Biochemist: A lone tryptophan stands out in this helical site, on a protein of the two pore domain potassium channel family from Actinomycetota.

The target reads: MDAEDRHAEDDRWDRSGGRVLMAAAFGILGIGTVAYHYLEGWGWIDALYFSTVALTTVGFGDLAPTKPITKLFTVGYLLTGIAIIGLYLDHRLRRARYRRARRHRK

The starting minibinder reads: SKKAVVVVAAVALLVGLGVVGAAADDDDDDDDDLEEVVKLSKELKDILKNPKKYSEEEILLKVIAFQLKVAAYVIKKVKKLEEKEEKKQ

The two are predicted to dock like this:
Amino acid sequence: MDAEDRHAEDDRWDRSGGRVLMAAAFGILGIGTVAYHYLEGWGWIDALYFSTVALTTVGFGDLAPTKPITKLFTVGYLLTGIAIIGLYLDHRLRRARYRRARRHRK
Amino acid sequence: SKKAVVVVAAVALLVGLGVVGAAADDDDDDDDDLEEVVKLSKELKDILKNPKKYSEEEILLKVIAFQLKVAAYVIKKVKKLEEKEEKKQ
Repeated sequence: MDAEDRHAEDDRWDRSGGRVLMAAAFGILGIGTVAYHYLEGWGWIDALYFSTVALTTVGFGDLAPTKPITKLFTVGYLLTGIAIIGLYLDHRLRRARYRRARRHRK
Repeated sequence: SKKAVVVVAAVALLVGLGVVGAAADDDDDDDDDLEEVVKLSKELKDILKNPKKYSEEEILLKVIAFQLKVAAYVIKKVKKLEEKEEKKQ
């Protein structure tokens, strides 16, 4: 009983990992928004929109880099950003499953 | 333009250092990936001091390398935290 109640303290590790992943996810989105605004001259909303669509691998294709320098940036950006976003979502889903499992156990 | 690339590099440097700072614990200092992040951050700082010495492509390649190493460090850090949780069970 007491050991199971102390499993709620796993929030400590979740907060540390969650903060790191959240900072990385919002940081990578911020980098993309600034980059596409300045490199392609898109409005701020379009730059944010493209960054989100690309990082979530939706890829509607309505906006795309046109300049070689933006394409070079995008290669590195997507490789790093998709990895970070994916890990963040996996971490969040694991927290949701863990909390659901505790409720079902009772 | 070079100005645009320099702005991108500056923002990437600030974000990357912030992420690494948030990920670094009190004594998490012997990681090779962290050492490389610090090295790349210094190289980016040097580029930002004298951007005329570098082409736009060179600057963005350094930004990409920095982003990759920051991501590697973050991934490794999260895996270490997950391993500690498993051992407590």

How do they meet?

Structural biologist: Every structure and binding effect here is a computed prediction, with no experimental measurement behind it. The binder's first helix follows the target from V20 to L39, while its third runs along I69 to L87 and ends near that tryptophan, W13. Each step mutates the incumbent, the best binder so far, and is judged against it.

Biochemist: The first step pairs I64L with E82F, both in the third helix.

Structural biologist: I64 rests against target L72 and G76, and E82 grazes target R94. Together the mutations are predicted to diminish binding. No reliable pose emerges, so I cannot assign blame, and the starting design stays.

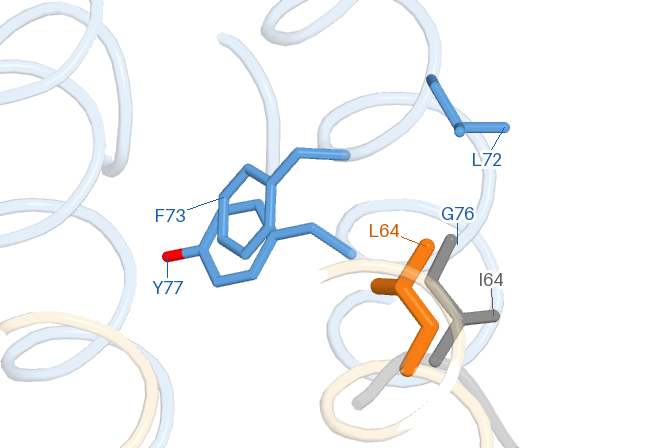
I64L near target L72 and G76, with the old side chain gray, the new one orange and target residues blue. In every panel, a dashed line is a polar contact in that particular model; the discussion ignores those that don't recur across predictions.

Biochemist: What about A4T with L60V?

Structural biologist: A4, in the first helix, meets target Y38, and L60, in the third, meets I69 and F73. Predicted binding is essentially unchanged, so neither is kept. Both retain their partners and V60 adds target L72, but binder V8 loses target F73 and binder V11 loses target I31, perhaps offsetting that gain.

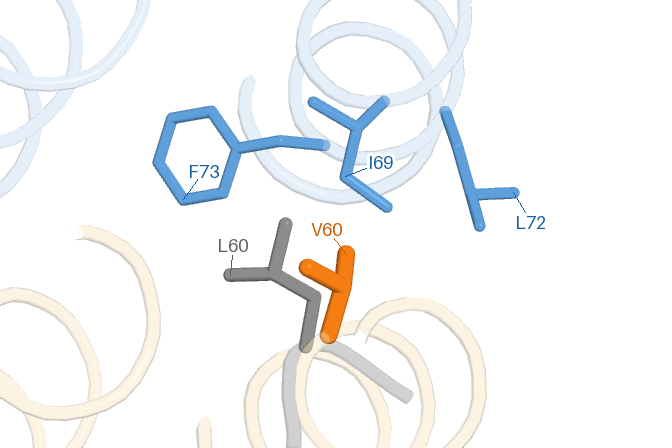
L60V beside target I69, L72 and F73.

Biochemist: Next come V7K and E85A.

Structural biologist: V7 lies against target Y38, while E85, late in the third helix, sits near the similarly charged target D14. The pair is predicted to boost binding and becomes the incumbent. K7 still meets Y38, and A85 brushes target D10 and W13. Relief of charge repulsion could contribute, but this step cannot separate the two mutations.

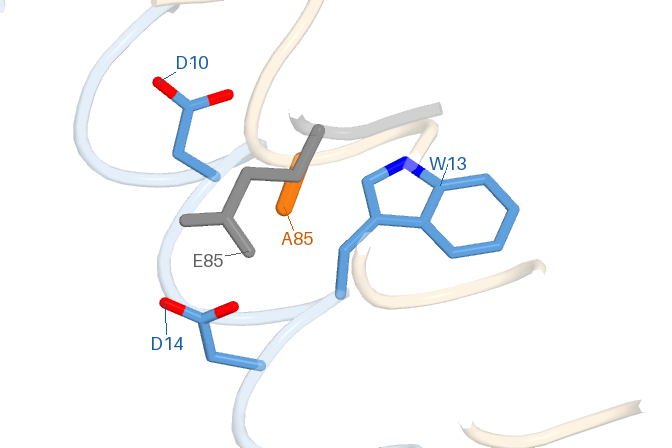
E85A with target D10, W13 and D14.

Biochemist: And L81M, one turn earlier?

Structural biologist: L81 leans on target W13 and S16. Methionine makes no appreciable difference to predicted binding, and leucine stays. M81 only skims target S16 and G17, suggesting that a snug fit matters little here.

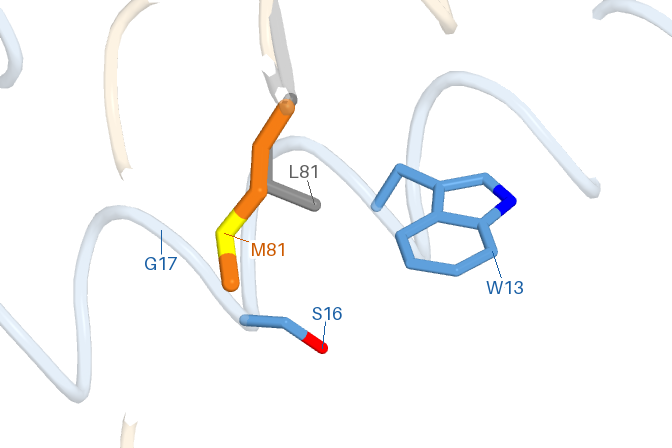
L81M near target W13, S16 and G17.

Biochemist: What does A85W do?

Structural biologist: The alanine has just that light contact with target D10 and W13. Tryptophan is predicted to boost binding, giving a new incumbent. Its large ring reaches target Y98, and this aromatic contact may be what helps in the present sequence.

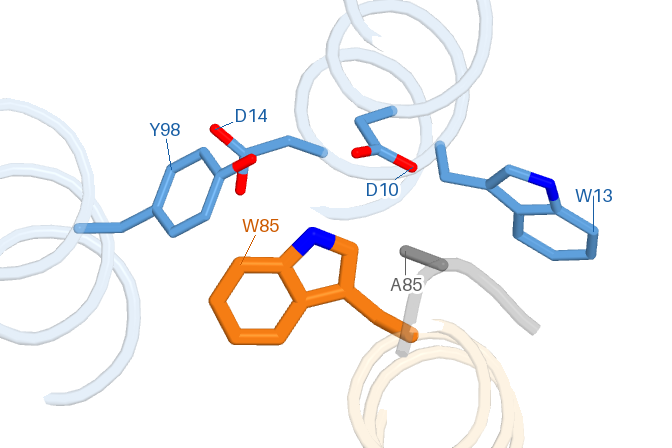
A85W among target D10, W13, D14 and Y98.

Biochemist: In the first helix, how does A12L fare?

Structural biologist: A12 only grazes target I31. Leucine is predicted to diminish binding sharply and is discarded. The complex has no dependable pose to inspect, but the helices may pass too closely here for a larger side chain.

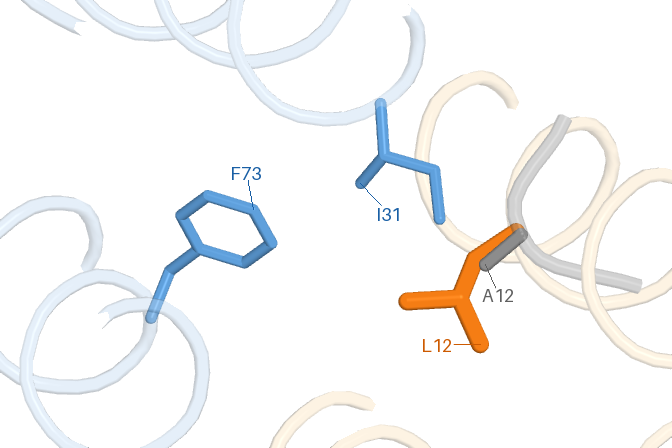
A12L beside target I31 and F73.

Biochemist: And A4P?

Structural biologist: A4 sits against target Y38. Predicted binding holds about level, and alanine remains. P4 keeps Y38, although binder Q67 loses target T80 and binder V78 loses target L87. Proline is probably tolerated because a helix's first turn has less need of the backbone NH it lacks.

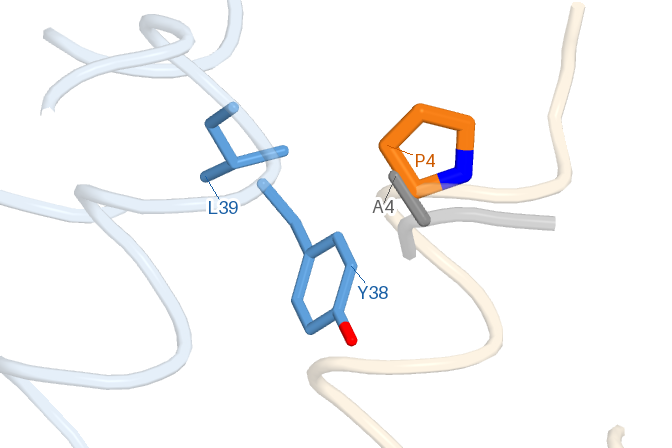
A4P with target Y38 and L39.

Biochemist: The next step is Q89E, at the binder's tail.

Structural biologist: Q89 makes glancing contact with target Y98. The mutation is predicted to diminish binding, so it is dropped. E89 actually settles more fully against Y98, while binder V74 loses target I84. These contacts offer no clear explanation, though extra negative charge may be unwelcome near the target's acidic residues.

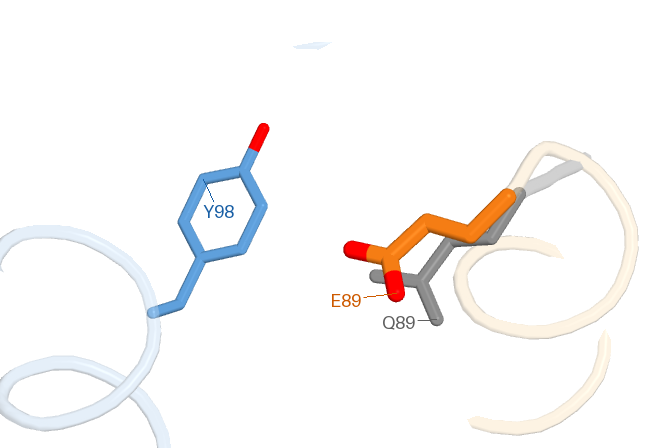
Q89E next to target Y98.

Biochemist: What happens with E82R?

Structural biologist: In the incumbent, E82 forms a salt bridge with target R94 but lies near the negative D90. Reversing its charge is predicted to boost binding, and R82 is carried forward. It bridges to D90 and lies along R94 despite their shared charge. The D90 pairing may be better placed, and arginines can stack through their flat guanidinium groups.

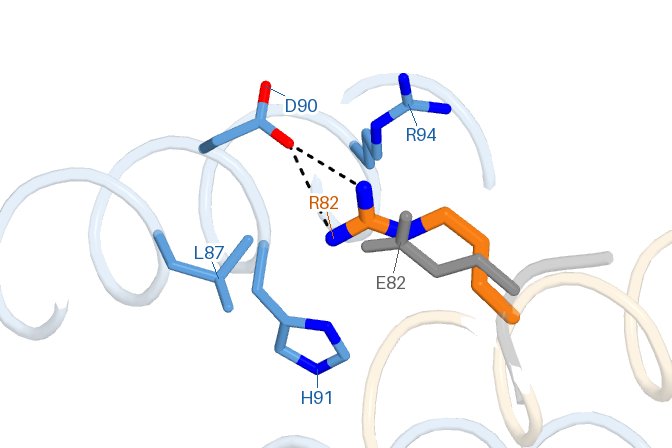
E82R with target L87, D90, H91 and R94.

Biochemist: Now I64N.

Structural biologist: The isoleucine contacts target L72 and G76. A boost in binding is predicted, making this the incumbent. N64 stays against G76 and hydrogen bonds to the backbone of L72, while binder W85 gains target W13. Glycine leaves the target's backbone accessible, which plausibly suits a compact amide even in oily surroundings.

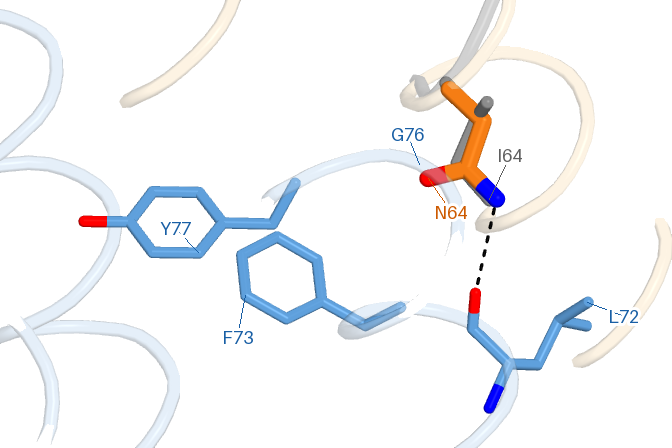
I64N beside target L72, F73, G76 and Y77.

Biochemist: How does L81M behave in this background?

Structural biologist: Here L81 touches target W13. The swap again leaves predicted binding about where it is, and is not adopted. M81 keeps W13, so the two similarly sized hydrophobic residues seem interchangeable.

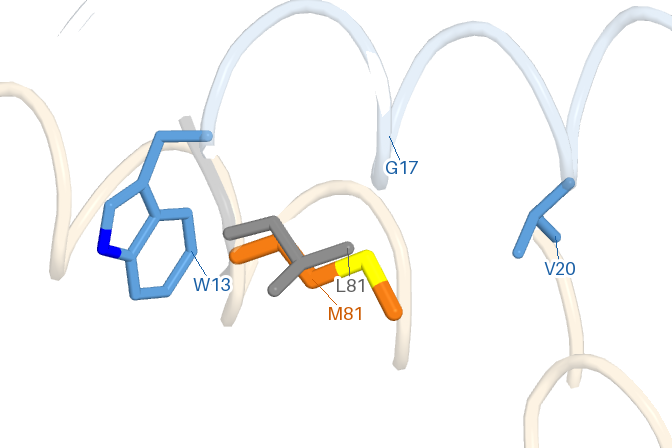
L81M near target W13, G17 and V20.

Biochemist: And V74R, in the third helix?

Structural biologist: V74 nestles against target I84. Arginine is predicted to diminish binding, so valine stays. R74 reaches target V20 as well as I84, but binder A23 loses V20 and binder V78 loses target L21. A long charged side chain probably crowds this nonpolar patch without finding an acidic partner.

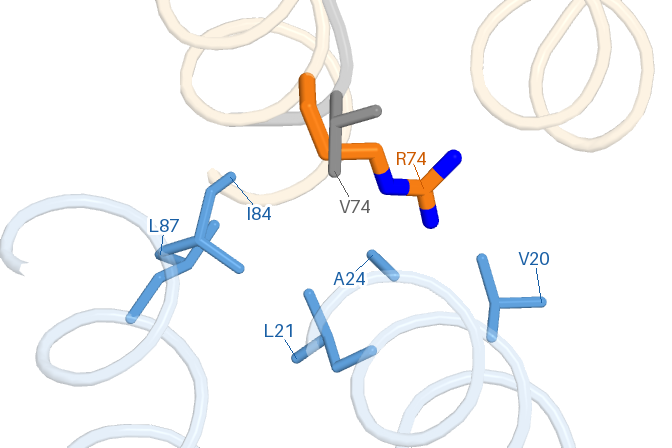
V74R among target V20, L21, I84 and L87.

Biochemist: What about W85E, restoring the starting residue?

Structural biologist: W85 now contacts both target W13 and Y98. Predicted binding hardly moves, and the incumbent stands. E85 merely brushes W13, and binder K88 loses its salt bridge with target E9. The contacts do not explain why this costs so little, and the result cautions against crediting the earlier paired gain to removing E85.

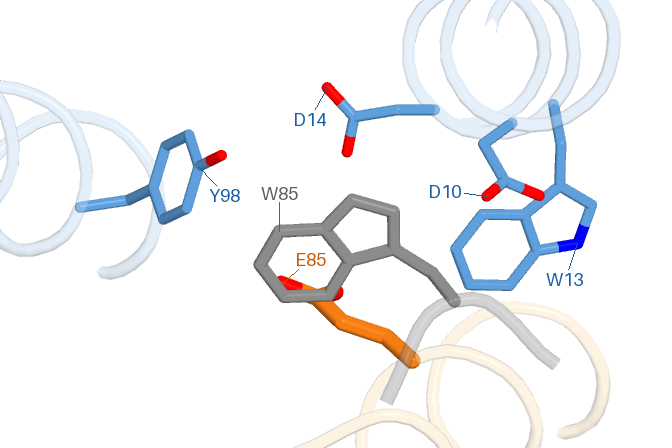
W85E with target D10, W13, D14 and Y98.

Biochemist: Then A4G together with K88Q?

Structural biologist: A4 meets target Y38, and K88, at the other end, has that salt bridge with target E9. No real change in binding is predicted, and neither is retained. G4 only skims target Y38 and L39, Q88 grazes E9, and binder L60 loses target L72. These peripheral contacts appear dispensable.

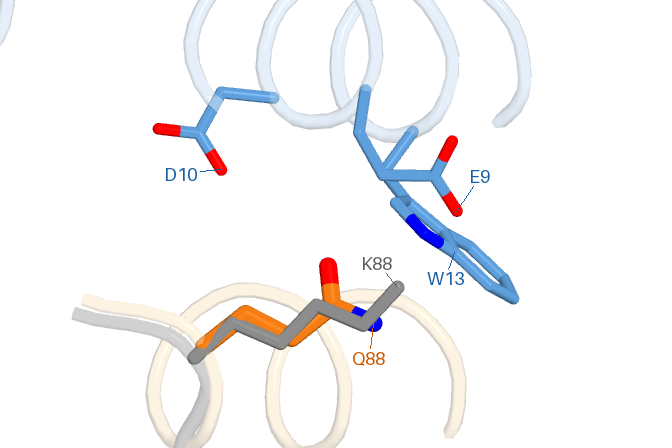
K88Q near target E9, D10 and W13.

Biochemist: And W85A?

Structural biologist: The tryptophan still touches target W13 and Y98. With alanine, predicted binding is much the same, so W85 stays. A85 keeps W13 but not Y98. Tryptophan's earlier advantage seems to depend on context, perhaps mattering less once binder R82 and N64 are present.

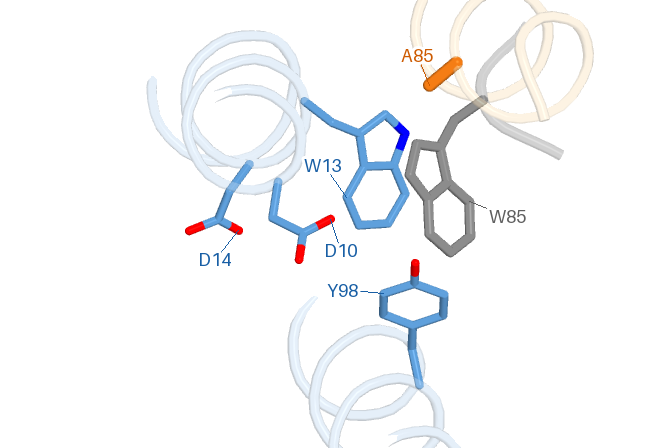
W85A beside target W13 and Y98.

Biochemist: What does Q67W bring?

Structural biologist: Q67, midway along the third helix, rests on target T80. The mutation is predicted to diminish binding severely and is rejected. W67 contacts target I28, I31 and I84 instead, and binder V74 loses I84. The bulky ring may wedge between the helices and disturb their fit.

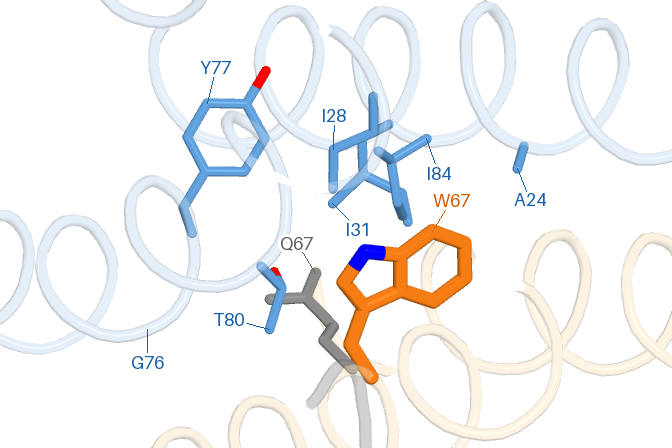
Q67W among target I28, I31, T80 and I84.

Biochemist: And N64I with K84W?

Structural biologist: N64 has its hydrogen bond to the backbone of target L72 and touches G76, whereas binder K84 has no consistent partner. This combination is predicted to diminish binding greatly and is not kept. I64 retains only G76, and W84 reaches target W13. Binder L60 also loses target L72, and binder V74 loses target I84. Losing the hydrogen bond fits the earlier I64N result, but the tryptophan may share responsibility.

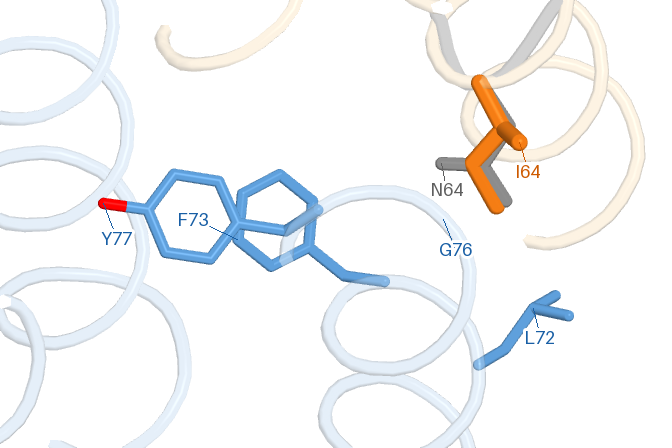
N64I with target L72, F73, G76 and Y77.

Biochemist: Which design comes out best overall?

Structural biologist: The one carrying V7K, I64N, E82R and E85W. It is predicted to bind far better than the start, with a confidently modelled interface.

Its sequence is: SKKAVVKVAAVALLVGLGVVGAAADDDDDDDDDLEEVVKLSKELKDILKNPKKYSEEEILLKVNAFQLKVAAYVIKKVKKLREKWEKKQ

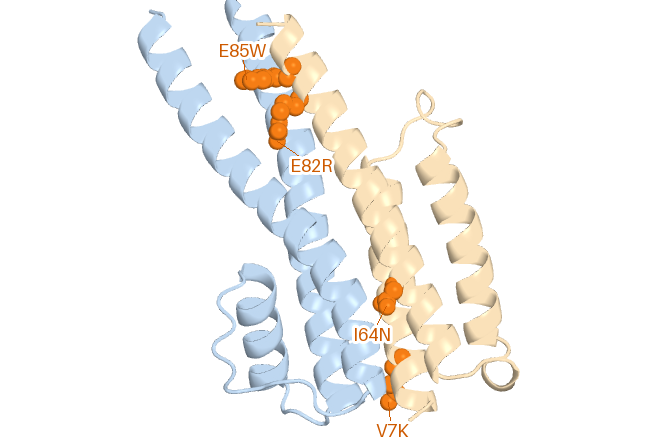
The whole final complex, with the target pale blue, the binder pale orange and side chains differing from the start as orange spheres.

Biochemist: So what does this target want from a binder?

Structural biologist: The predictions favor two closely fitting, mostly nonpolar helices. In the first, binder V8, V11, V15, V19 and A23 cover the target from F73 and L39 to V20. In the third, binder L60, L61, L68, A71, V74, I75 and V78 cover target I69, L72, F73, T80, I84, L87 and L21. Most of these are read from the structure without being mutated.

The clearest preferences are polar: asparagine at binder position 64 to reach the backbone of target L72, and arginine at 82 to pair with target D90. Binder positions 4, 81 and 88 seem tolerant, tryptophan at 85 helps only in some contexts, and K7 has no separately established benefit.

The predictions argue against leucine at binder position 12, tryptophan at 67, arginine at 74 and glutamate at 89. Where the helices already sit close, they favor modest side chains over added bulk.